# Designing a minibinder against a blue copper protein-like target

One aromatic side chain stands out in this site: a phenylalanine at the edge of a surface built mostly from leucines. Around it lie a few valines, asparagines and a single aspartate, so a binder here meets a broad greasy patch with exposed backbone running through its loops. The target is a blue copper protein-like protein from Solanales, and the binder is a helical minibinder of 67 residues.

Every structure and every outcome below is computed by a prediction model; none has been tested at the bench.

Target sequence: MASSSTTKFLCLFLILGLASPSLATEHVVGDLLGWNLLVDFNAWASARVFKVGDTLRFNYLPLVHNVVRLPNEASLLNCITDTKLFIDGSGSTSFALNQIGDFYFCSSLFTDCLLNLKMKVSVVA

Starting binder sequence: MSERELRREEREALRRYARRVPAVRRMIERAAEVVRAEDPEEARRRARRYGLNLKGARAILELLEED

The predicted pose of the binder on its target:
């Protein structure tokens, strides 16, 4: 029962196939603590690498917090939330990091953003 | 609902979560330690070390002594 050349090519394709795909990472913002007023999210984000194709998962109490994406750093620093590009208040928010560059997030409820419930994420290839 | 009620609700939810998850309990204990520091510079130093948002922690936890 000798192996054929077809069997050898099949094994090679399987090895290359397994080595080729890289999987996107889902980052749970704040880890077990979630999206709240206790965590310094710029410190949390700075300990991580975010790549195109990754996702962010925000977990929080609906009606207490929300997730807003802002267009630029000035809006985040000054908490200008009426320029928002995205909003979700469902309590479990998934956001796809679909391009290289900076993404700016905050909670727009009450004084959340002024109390530093905000985050900058820098995405690389 | 008022902001004070929302901060109380957030605090109570974090306390419930902390009963199940030791990492959350530890973070709440560290936050309380930071908020109780009498020296403002020491409070800021500890907050940076622990990855805590000092402003937010104060808004949630300063009501502990009102109960």
């Amino acid at each position: 029962m000798a192996s054929s050349s077809t069997t050898k090519f099949l094994c090679l394709f399987l090895i290359l196939g397994l080595a080729s795909p890289s999987l996107a990472t889902e980052h749970v913002v704040g880890d077990l603590l979630g999206w709240n007023l206790l965590v310094d999210f710029n410190a949390w984000a700075s300990a991580r690498v975010f790549k195109v194709g990754d996702t962010l998962r925000f977990n929080y109490l609906p009606l207490v917090h929300n997730v807003v994406r802002l267009p630029n750093e000035a809006s985040l620093l000054n908490c200008i939330t009426d320029t928002k590009l995205f909003i979700d208040g469902s309590g479990s928010t998934s956001f796809a990091l679909n391009q290289i560059g900076d993404f700016y997030f905050c909670s727009s409820l009450f004084t959340d953003c002024l109390l530093n419930l905000k985050m900058k994420v820098s995405v690389v290839a | 609902m008022s902001e004070r009620e929302l901060r109380r609700e957030e605090r109570e939810a974090l306390r419930r979560y902390a009963r199940r998850v030791p990492a959350v309990r530890r973070m709440i204990e560290r936050a309380a330690e930071v908020v109780r520091a009498e020296d403002p510079e020491e409070a800021r130093r500890r907050a940076r070390r622990y990855g805590l948002n000092l402003k937010g922690a104060r808004a949630i936890l300063e009501l502990l002594e009102e109960d």

The phenylalanine is the target's F110. In the starting model, the binder's helix 1 lies along it, with L6 against F110 and V64, E10 against V64 and bonded to H65, and A13 against L61. Helix 2 brings V24 and M27 to the target's L33. The loop at G51 to N53 bonds with the backbone of the target's L37, L38, D40 and L115, and helix 4 adds K55 and A59 on L115 and I60 on L37 and L38.

Each round below tests substitutions on the current template, and a variant becomes the new template only if it is predicted to do better.

## 1. L to F at position 52

Relative to the template, L to F at position 52 is predicted to make the binder a much poorer binder of the target, so the template stays. L52 sits in the binder's loop before helix 4, where it only grazes the target's L38 and D40. With F52 the model settles on no reliable placement, so no new contacts can be read. A likely reason is size: the aromatic ring is bulkier than leucine, in a loop held close to the target.

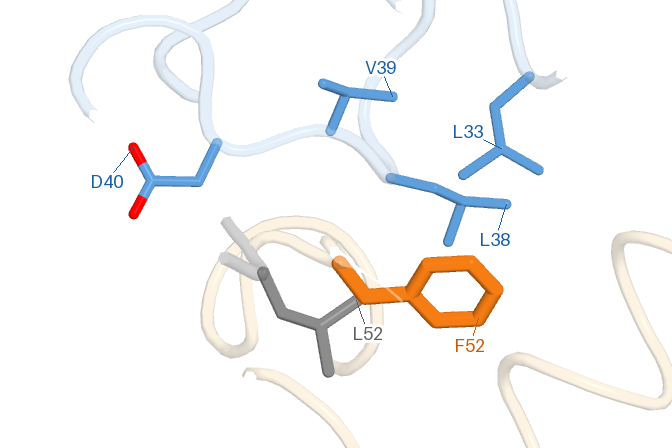
L to F at position 52, with the old side chain in gray, the new one in orange and the target's L33, L38, V39 and D40 in blue. These views use one predicted model apiece and draw its polar contacts as dashes; the description keeps to bonds found in a majority of the models.

## 2. E to A at position 10

The E to A variant at position 10 shows better predicted binding and becomes the template. E10, on helix 1, lies against the target's V64 and hydrogen-bonds to H65. A10 gives up that bond but keeps the contact with V64. Elsewhere, E3 and R7 lose their hydrogen bonds to T111, while N53 gains contact with V39. The gain therefore comes despite fewer polar contacts, perhaps because a small nonpolar side chain suits V64 better than a charged one.

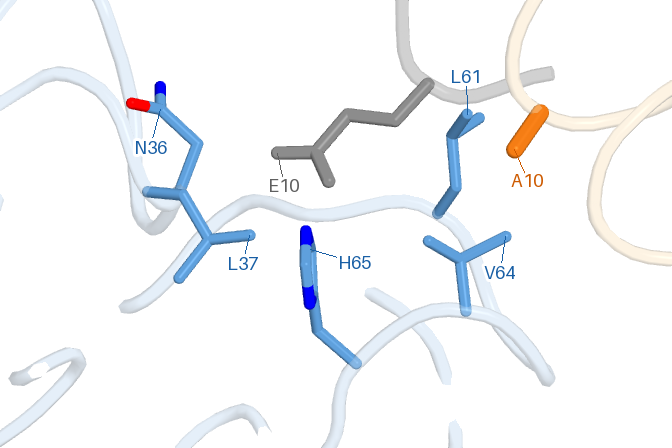
E to A at position 10, with the target's N36, L37, L61, V64 and H65.

## 3. A to Q at position 13 and N to Y at position 53

Regarding the target, the variant with A to Q at position 13 and N to Y at position 53 is predicted to be a much worse binder than the template, which stays. A13, on helix 1, touches the target's L61. N53, in the loop, does more: its side chain hydrogen-bonds to the backbone of L37 and L115, its own backbone bonds with that of L38, and it touches V39. The variant has no dependable predicted pose, so the fate of these contacts is unknown. Both new side chains are larger, which may be the trouble, but the round cannot say which one matters.

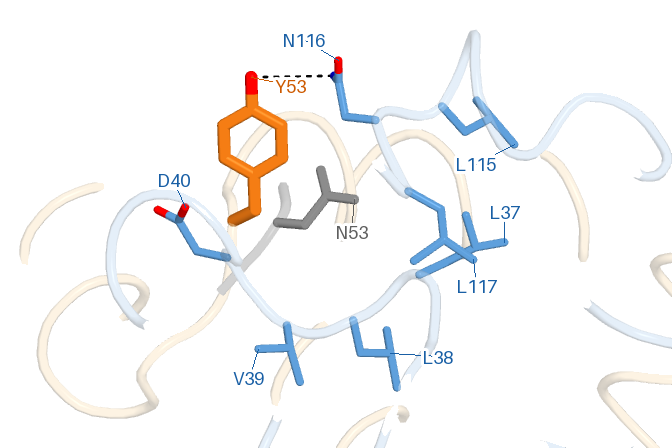
N to Y at position 53, with the target's L37, L38, V39, D40, L115, N116 and L117.

## 4. Y to A at position 17 and K to L at position 55

Bearing Y to A at position 17 and K to L at position 55, the binder is predicted to bind the target less strongly, and the template is kept. Y17, on helix 1, hydrogen-bonds to the backbone of the target's L32; A17 makes no lasting contact. K55, on helix 4, bonds to the backbone of L114 and rests on L115; L55 keeps only the contact with L115. N53 also loses its touch on V39. Two side-chain hydrogen bonds disappear together, a plausible cause of the loss, though their shares cannot be separated.

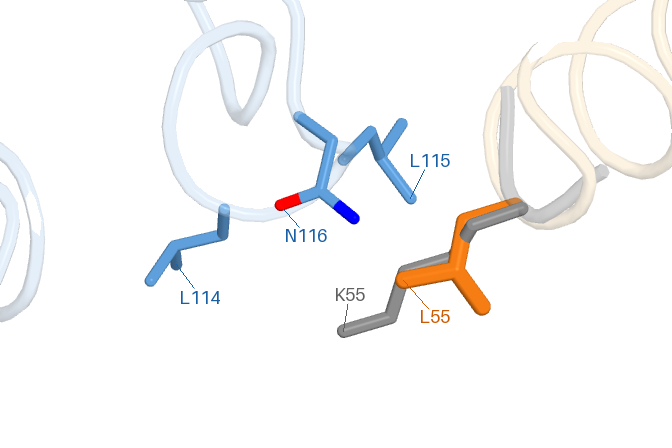
K to L at position 55, with the target's L114, L115 and N116.

## 5. A to V at position 13 and M to F at position 27

Relative to the template, A to V at position 13 and M to F at position 27 are together predicted to make a much poorer binder of the target. The template is unchanged. A13 touches the target's L61 from helix 1, and M27 lies on L33 and L38 from helix 2. Neither replacement can be placed with confidence. Both add bulk where the helices already meet the target, which may crowd the interface, but the blame cannot be assigned to one position.

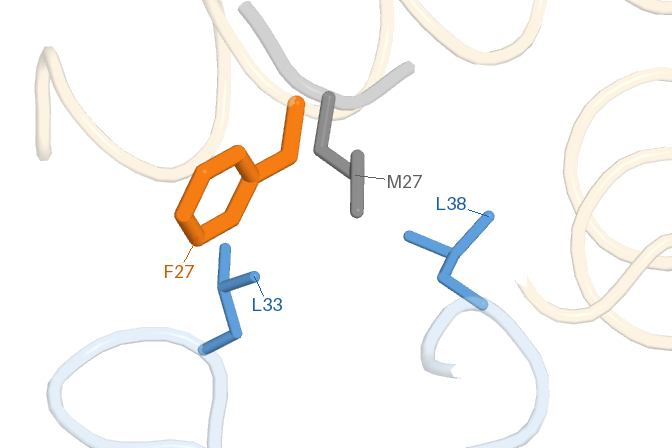
M to F at position 27, with the variant laid onto the earlier design's pose beside the target's L33 and L38.

## 6. I to V at position 60

The I to V variant at position 60 shows better predicted binding, and it is the new template. This helix 4 residue rests on the target's L37 and L38, and V60 touches the same two leucines. The contacts do not explain the gain. Valine is slightly smaller while still nonpolar, so a little less crowding is possible, but that is only a guess.

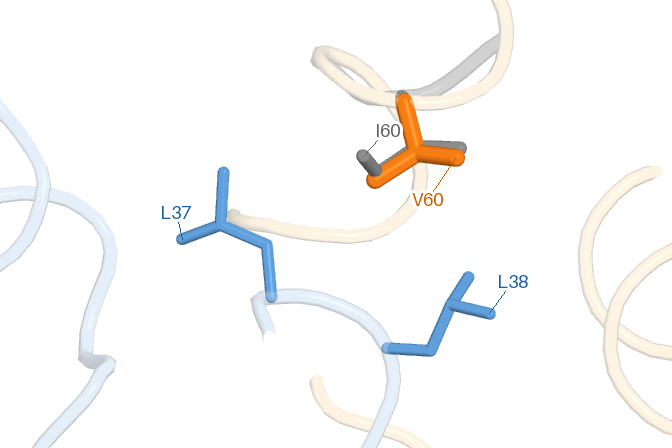
I to V at position 60, with the target's L37 and L38.

## 7. N to Q at position 53

Regarding the target, the N to Q variant at position 53 is predicted to be a much worse binder than the template, which remains in place. The polar group is the same, on a side chain one carbon longer. Q53 keeps the hydrogen bonds to the backbone of the target's L37, L115 and N116, and the backbone bond with L38, but it touches D40 instead of V39. Farther away, L6 loses L63, Y17 loses its bond to L32 and V24 loses L33, while L52 gains L38. The extra length may shift the binder slightly, at a cost to contacts along the helices.

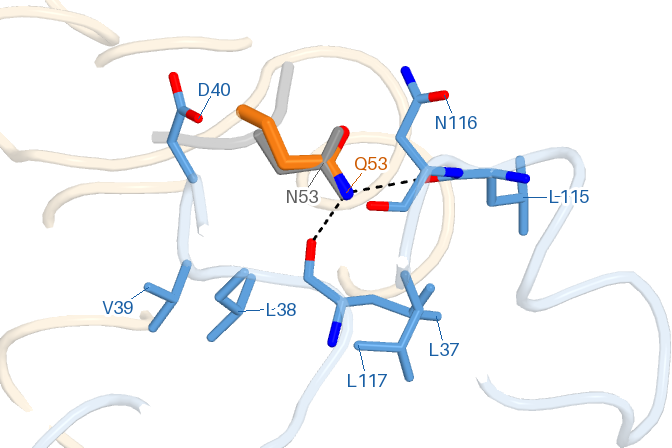
N to Q at position 53, with the target's L37, L38, V39, D40, L115, N116 and L117.

## 8. E to D at position 3 and A to V at position 10

Bearing E to D at position 3 and A to V at position 10, the binder is predicted to bind the target with about unchanged strength, and the template carries on. E3, near the start of helix 1, touches the target's F110; the shorter D3 has no lasting contact. V10 stays on V64, as A10 does. Y17 swaps its bond to L32 for contact with L61, L6 loses L63, and I28 gains L38. The small gains and losses may offset one another, and V10 again places a nonpolar side chain against V64.

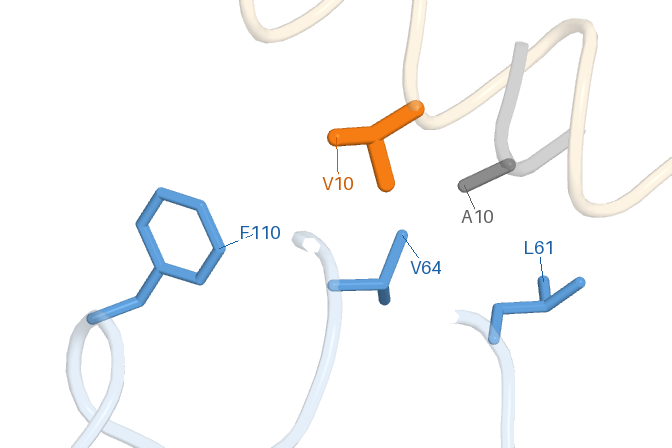
A to V at position 10, with the target's L61, V64 and F110.

## 9. A to E at position 57

Relative to the template, A to E at position 57 is predicted to make the binder a much poorer binder of the target, so the template stands. A57 is on helix 4, just grazing the target's L37 and L38. E57 has no reliable predicted position. The likely problem is a larger, charged side chain facing two leucines that offer it no partner.

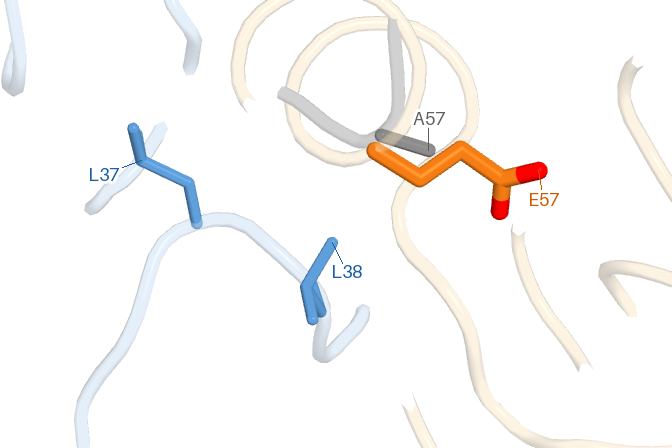
A to E at position 57, with the target's L37 and L38.

## 10. G to A at position 56

The G to A variant at position 56 shows much poorer predicted binding, and the template is retained. G56, near the start of helix 4, makes only slight contact with the target's L37 and L115. The model gives no trustworthy pose for A56. Alanine adds just one methyl group, so the result suggests, without proving it, that there is very little spare room here.

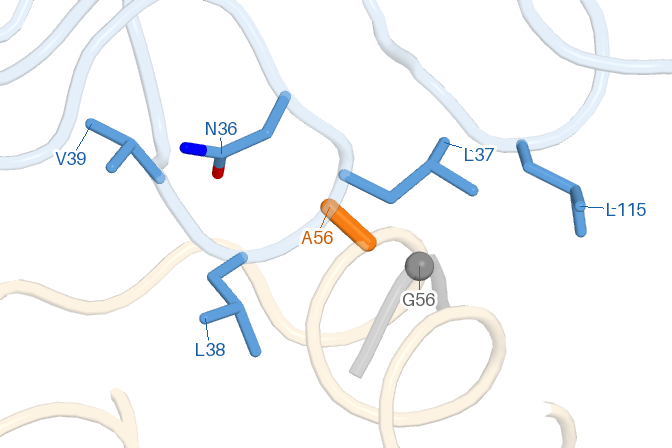
G to A at position 56, with the variant laid onto the earlier design's pose beside the target's N36, L37, L38, V39 and L115.

## 11. M to Q at position 27 and L to F at position 52

Regarding the target, the variant with M to Q at position 27 and L to F at position 52 is predicted to be a much worse binder than the template, which does not change. M27 lies on the target's L33 and L38; Q27 keeps only L33. F52 gains fuller contact with L38, V24 gains L32, and N53 loses V39. A polar side chain suits this leucine pair less well, and F52 brings extra bulk to the loop. Either could contribute, and the new contact at L38 does not rescue the design.

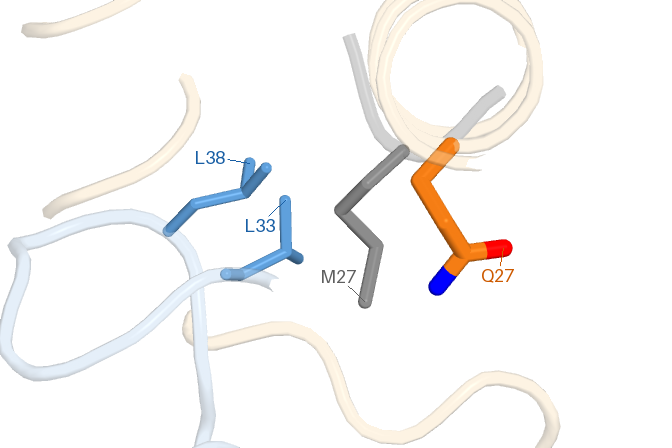
M to Q at position 27, with the target's L33 and L38.

## 12. Y to H at position 17 and V to M at position 24

Bearing Y to H at position 17 and V to M at position 24, the binder is predicted to bind the target more strongly, and it becomes the template. Y17 bonds to the backbone of the target's L32; H17 keeps that bond and adds contact with L33. V24, on helix 2, touches L33; M24 reaches both L33 and L38. L52 also gains L38. The longer nonpolar side chain at position 24 probably helps cover the leucines, but the pair was tested together, so the credit is shared.

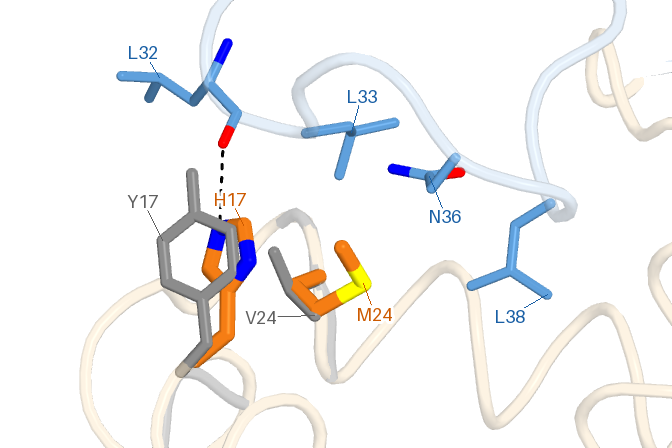
Y to H at position 17 and V to M at position 24, with the target's L32, L33, N36 and L38.

## 13. A to G at position 57

Relative to the template, A to G at position 57 is predicted to make the binder an equivalent binder of the target, near enough, and the template is kept. G57 grazes the target's L37 and L38 just as A57 does, and N53 gains contact with L37. The alanine methyl seems to contribute little, which fits a position where small size matters most.

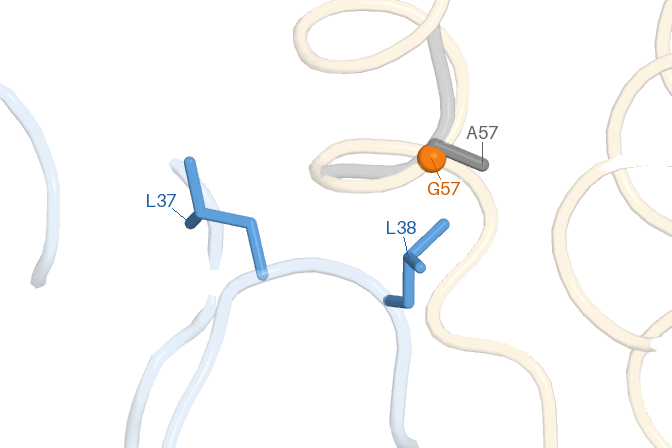
A to G at position 57, with the target's L37 and L38.

## 14. M to N at position 24

The M to N variant at position 24 shows much poorer predicted binding, and the template holds. M24 covers the target's L33 and L38; N24 only brushes L33. H17 loses both its bond to L32 and its contact with L33, turning up against L61 instead, and L6 loses L63. R7 and A10 gain F110, without making up the difference. A shorter, polar side chain is a poor match for this leucine surface, which probably explains much of the drop.

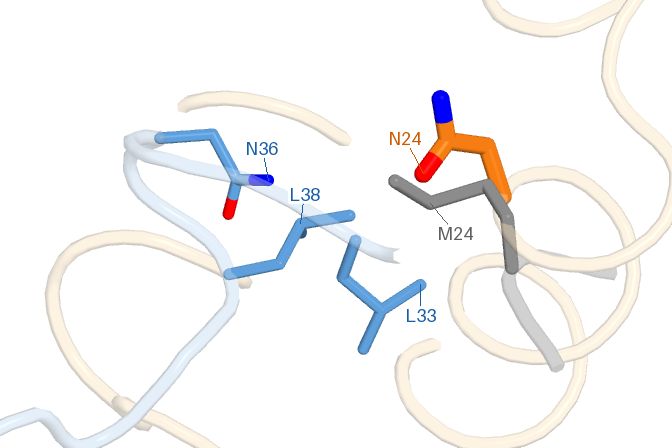
M to N at position 24, with the target's L33, N36 and L38.

## 15. L to V at position 6

Regarding the target, the L to V variant at position 6 is predicted to be about as good a binder as the template, which stays. L6, on helix 1, touches the target's L63, V64 and F110. V6 keeps V64 and F110 but no longer reaches L63, while E3 gains F110. The shorter side chain is still nonpolar, which may be why the change costs so little.

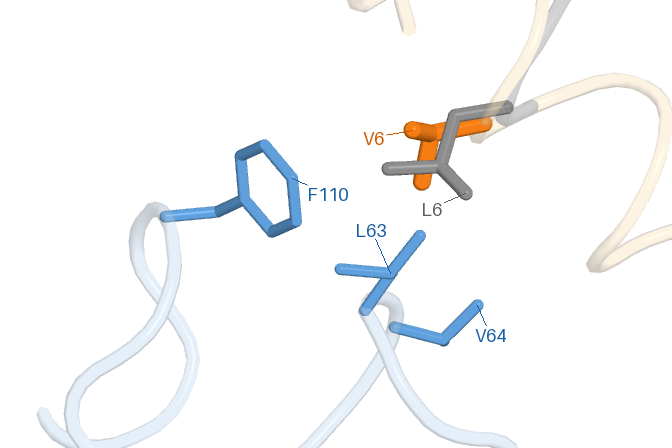
L to V at position 6, with the target's L63, V64 and F110.

## 16. L to I at position 52 and N to L at position 53

Bearing L to I at position 52 and N to L at position 53, the binder is predicted to bind the target much less strongly, and the template is unchanged. L52 rests on the target's L38; I52 only skims L38 and D40. L53 keeps the backbone bond with L38 and touches V39, D40 and N116, but loses the side-chain bonds to the backbone of L37 and L115. M24 also loses L38, and V60 loses L37. Leucine cannot replace asparagine's hydrogen bonds, a likely part of the loss, though I52 may add to it.

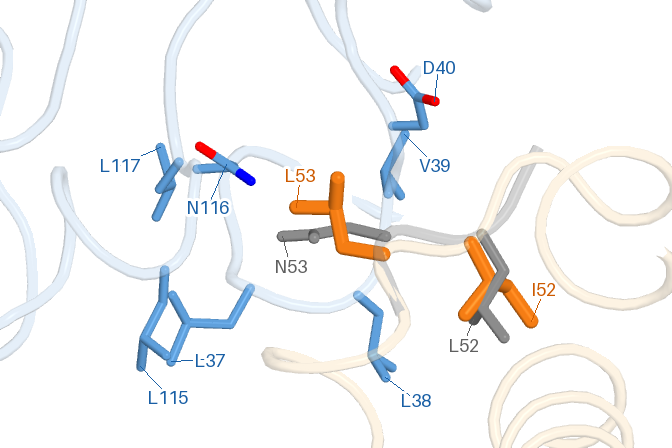
L to I at position 52 and N to L at position 53, with the target's L37, L38, V39, D40, L115, N116 and L117.

## 17. G to R at position 51

Relative to the template, G to R at position 51 is predicted to make the binder a roughly equivalent binder of the target, so the template remains. G51, in the loop, shares a backbone-to-backbone hydrogen bond with the target's D40. R51 keeps it and adds contact with A43, while L52 loses L38 and N53 loses V39. The surviving backbone bond may explain why so large a change matters so little.

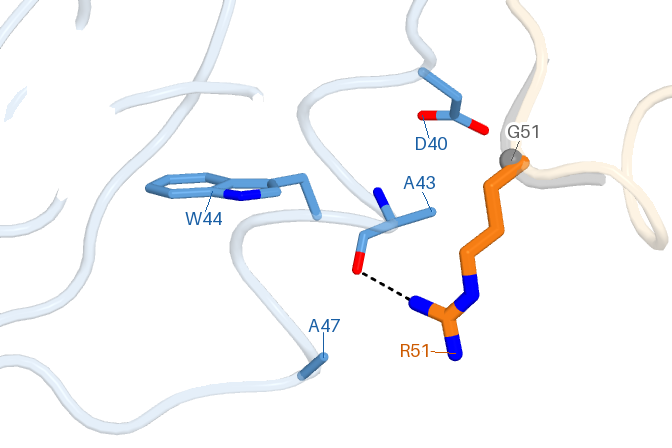
G to R at position 51, with the target's D40, A43, W44 and A47.

## 18. V to T at position 60

The V to T variant at position 60 shows essentially unchanged predicted binding, and the template is not replaced. V60 touches the target's L37 and L38; T60 keeps only L38. Threonine is close to valine in size, which may let it fit despite its hydroxyl group.

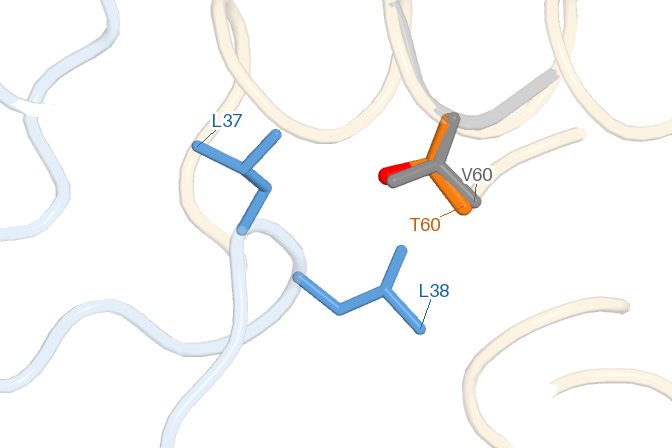
V to T at position 60, with the target's L37 and L38.

## The final design

The best design is the template from round 12. It carries A10, H17, M24 and V60, and is predicted to bind far better than the starting binder.

Final binder sequence: MSERELRREAREALRRHARRVPAMRRMIERAAEVVRAEDPEEARRRARRYGLNLKGARAVLELLEED

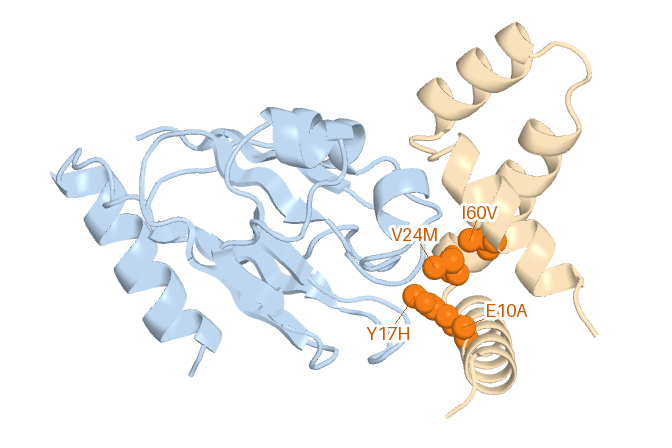
The whole final complex, with the target in pale blue, the binder in pale orange and the side chains that differ from the start as orange spheres.

## What this target wants from a binder

The predictions favor a nonpolar surface laid over the target's leucines, pinned by a few hydrogen bonds to its backbone. On helix 1, position 6 does equally well with leucine or valine against V64 and F110. Position 10 favors a small nonpolar side chain on V64: alanine improves on glutamate, and valine holds level, though it was tried alongside a change at position 3. H17 joins a bond to the L32 backbone with contact on L33, but its benefit was never separated from that of M24.

On helix 2, position 24 calls for a nonpolar side chain that spans L33 and L38, and asparagine there is predicted to be costly. M27 covers the same pair. Its replacements, phenylalanine and glutamine, both did badly, but always alongside another substitution.

The loop is the least forgiving part. N53 is best left alone: even glutamine, tested by itself, is much worse, and the failures of tyrosine and leucine, though each came with a second change, agree. L52 should not become phenylalanine; isoleucine is doubtful, having been tried only with a change at position 53. Position 51 tolerates arginine, provided its backbone bond to D40 remains.

On helix 4, the predictions favor keeping G56 and a small residue at position 57, where alanine and glycine are equivalent and glutamate is not accepted. Position 60 suits valine or threonine, with valine preferred to isoleucine. Positions 13 and 55 remain open, because every change there came with another. Above all, avoid added bulk in the loop and at the start of helix 4, and polar or charged side chains facing the leucines without a partner.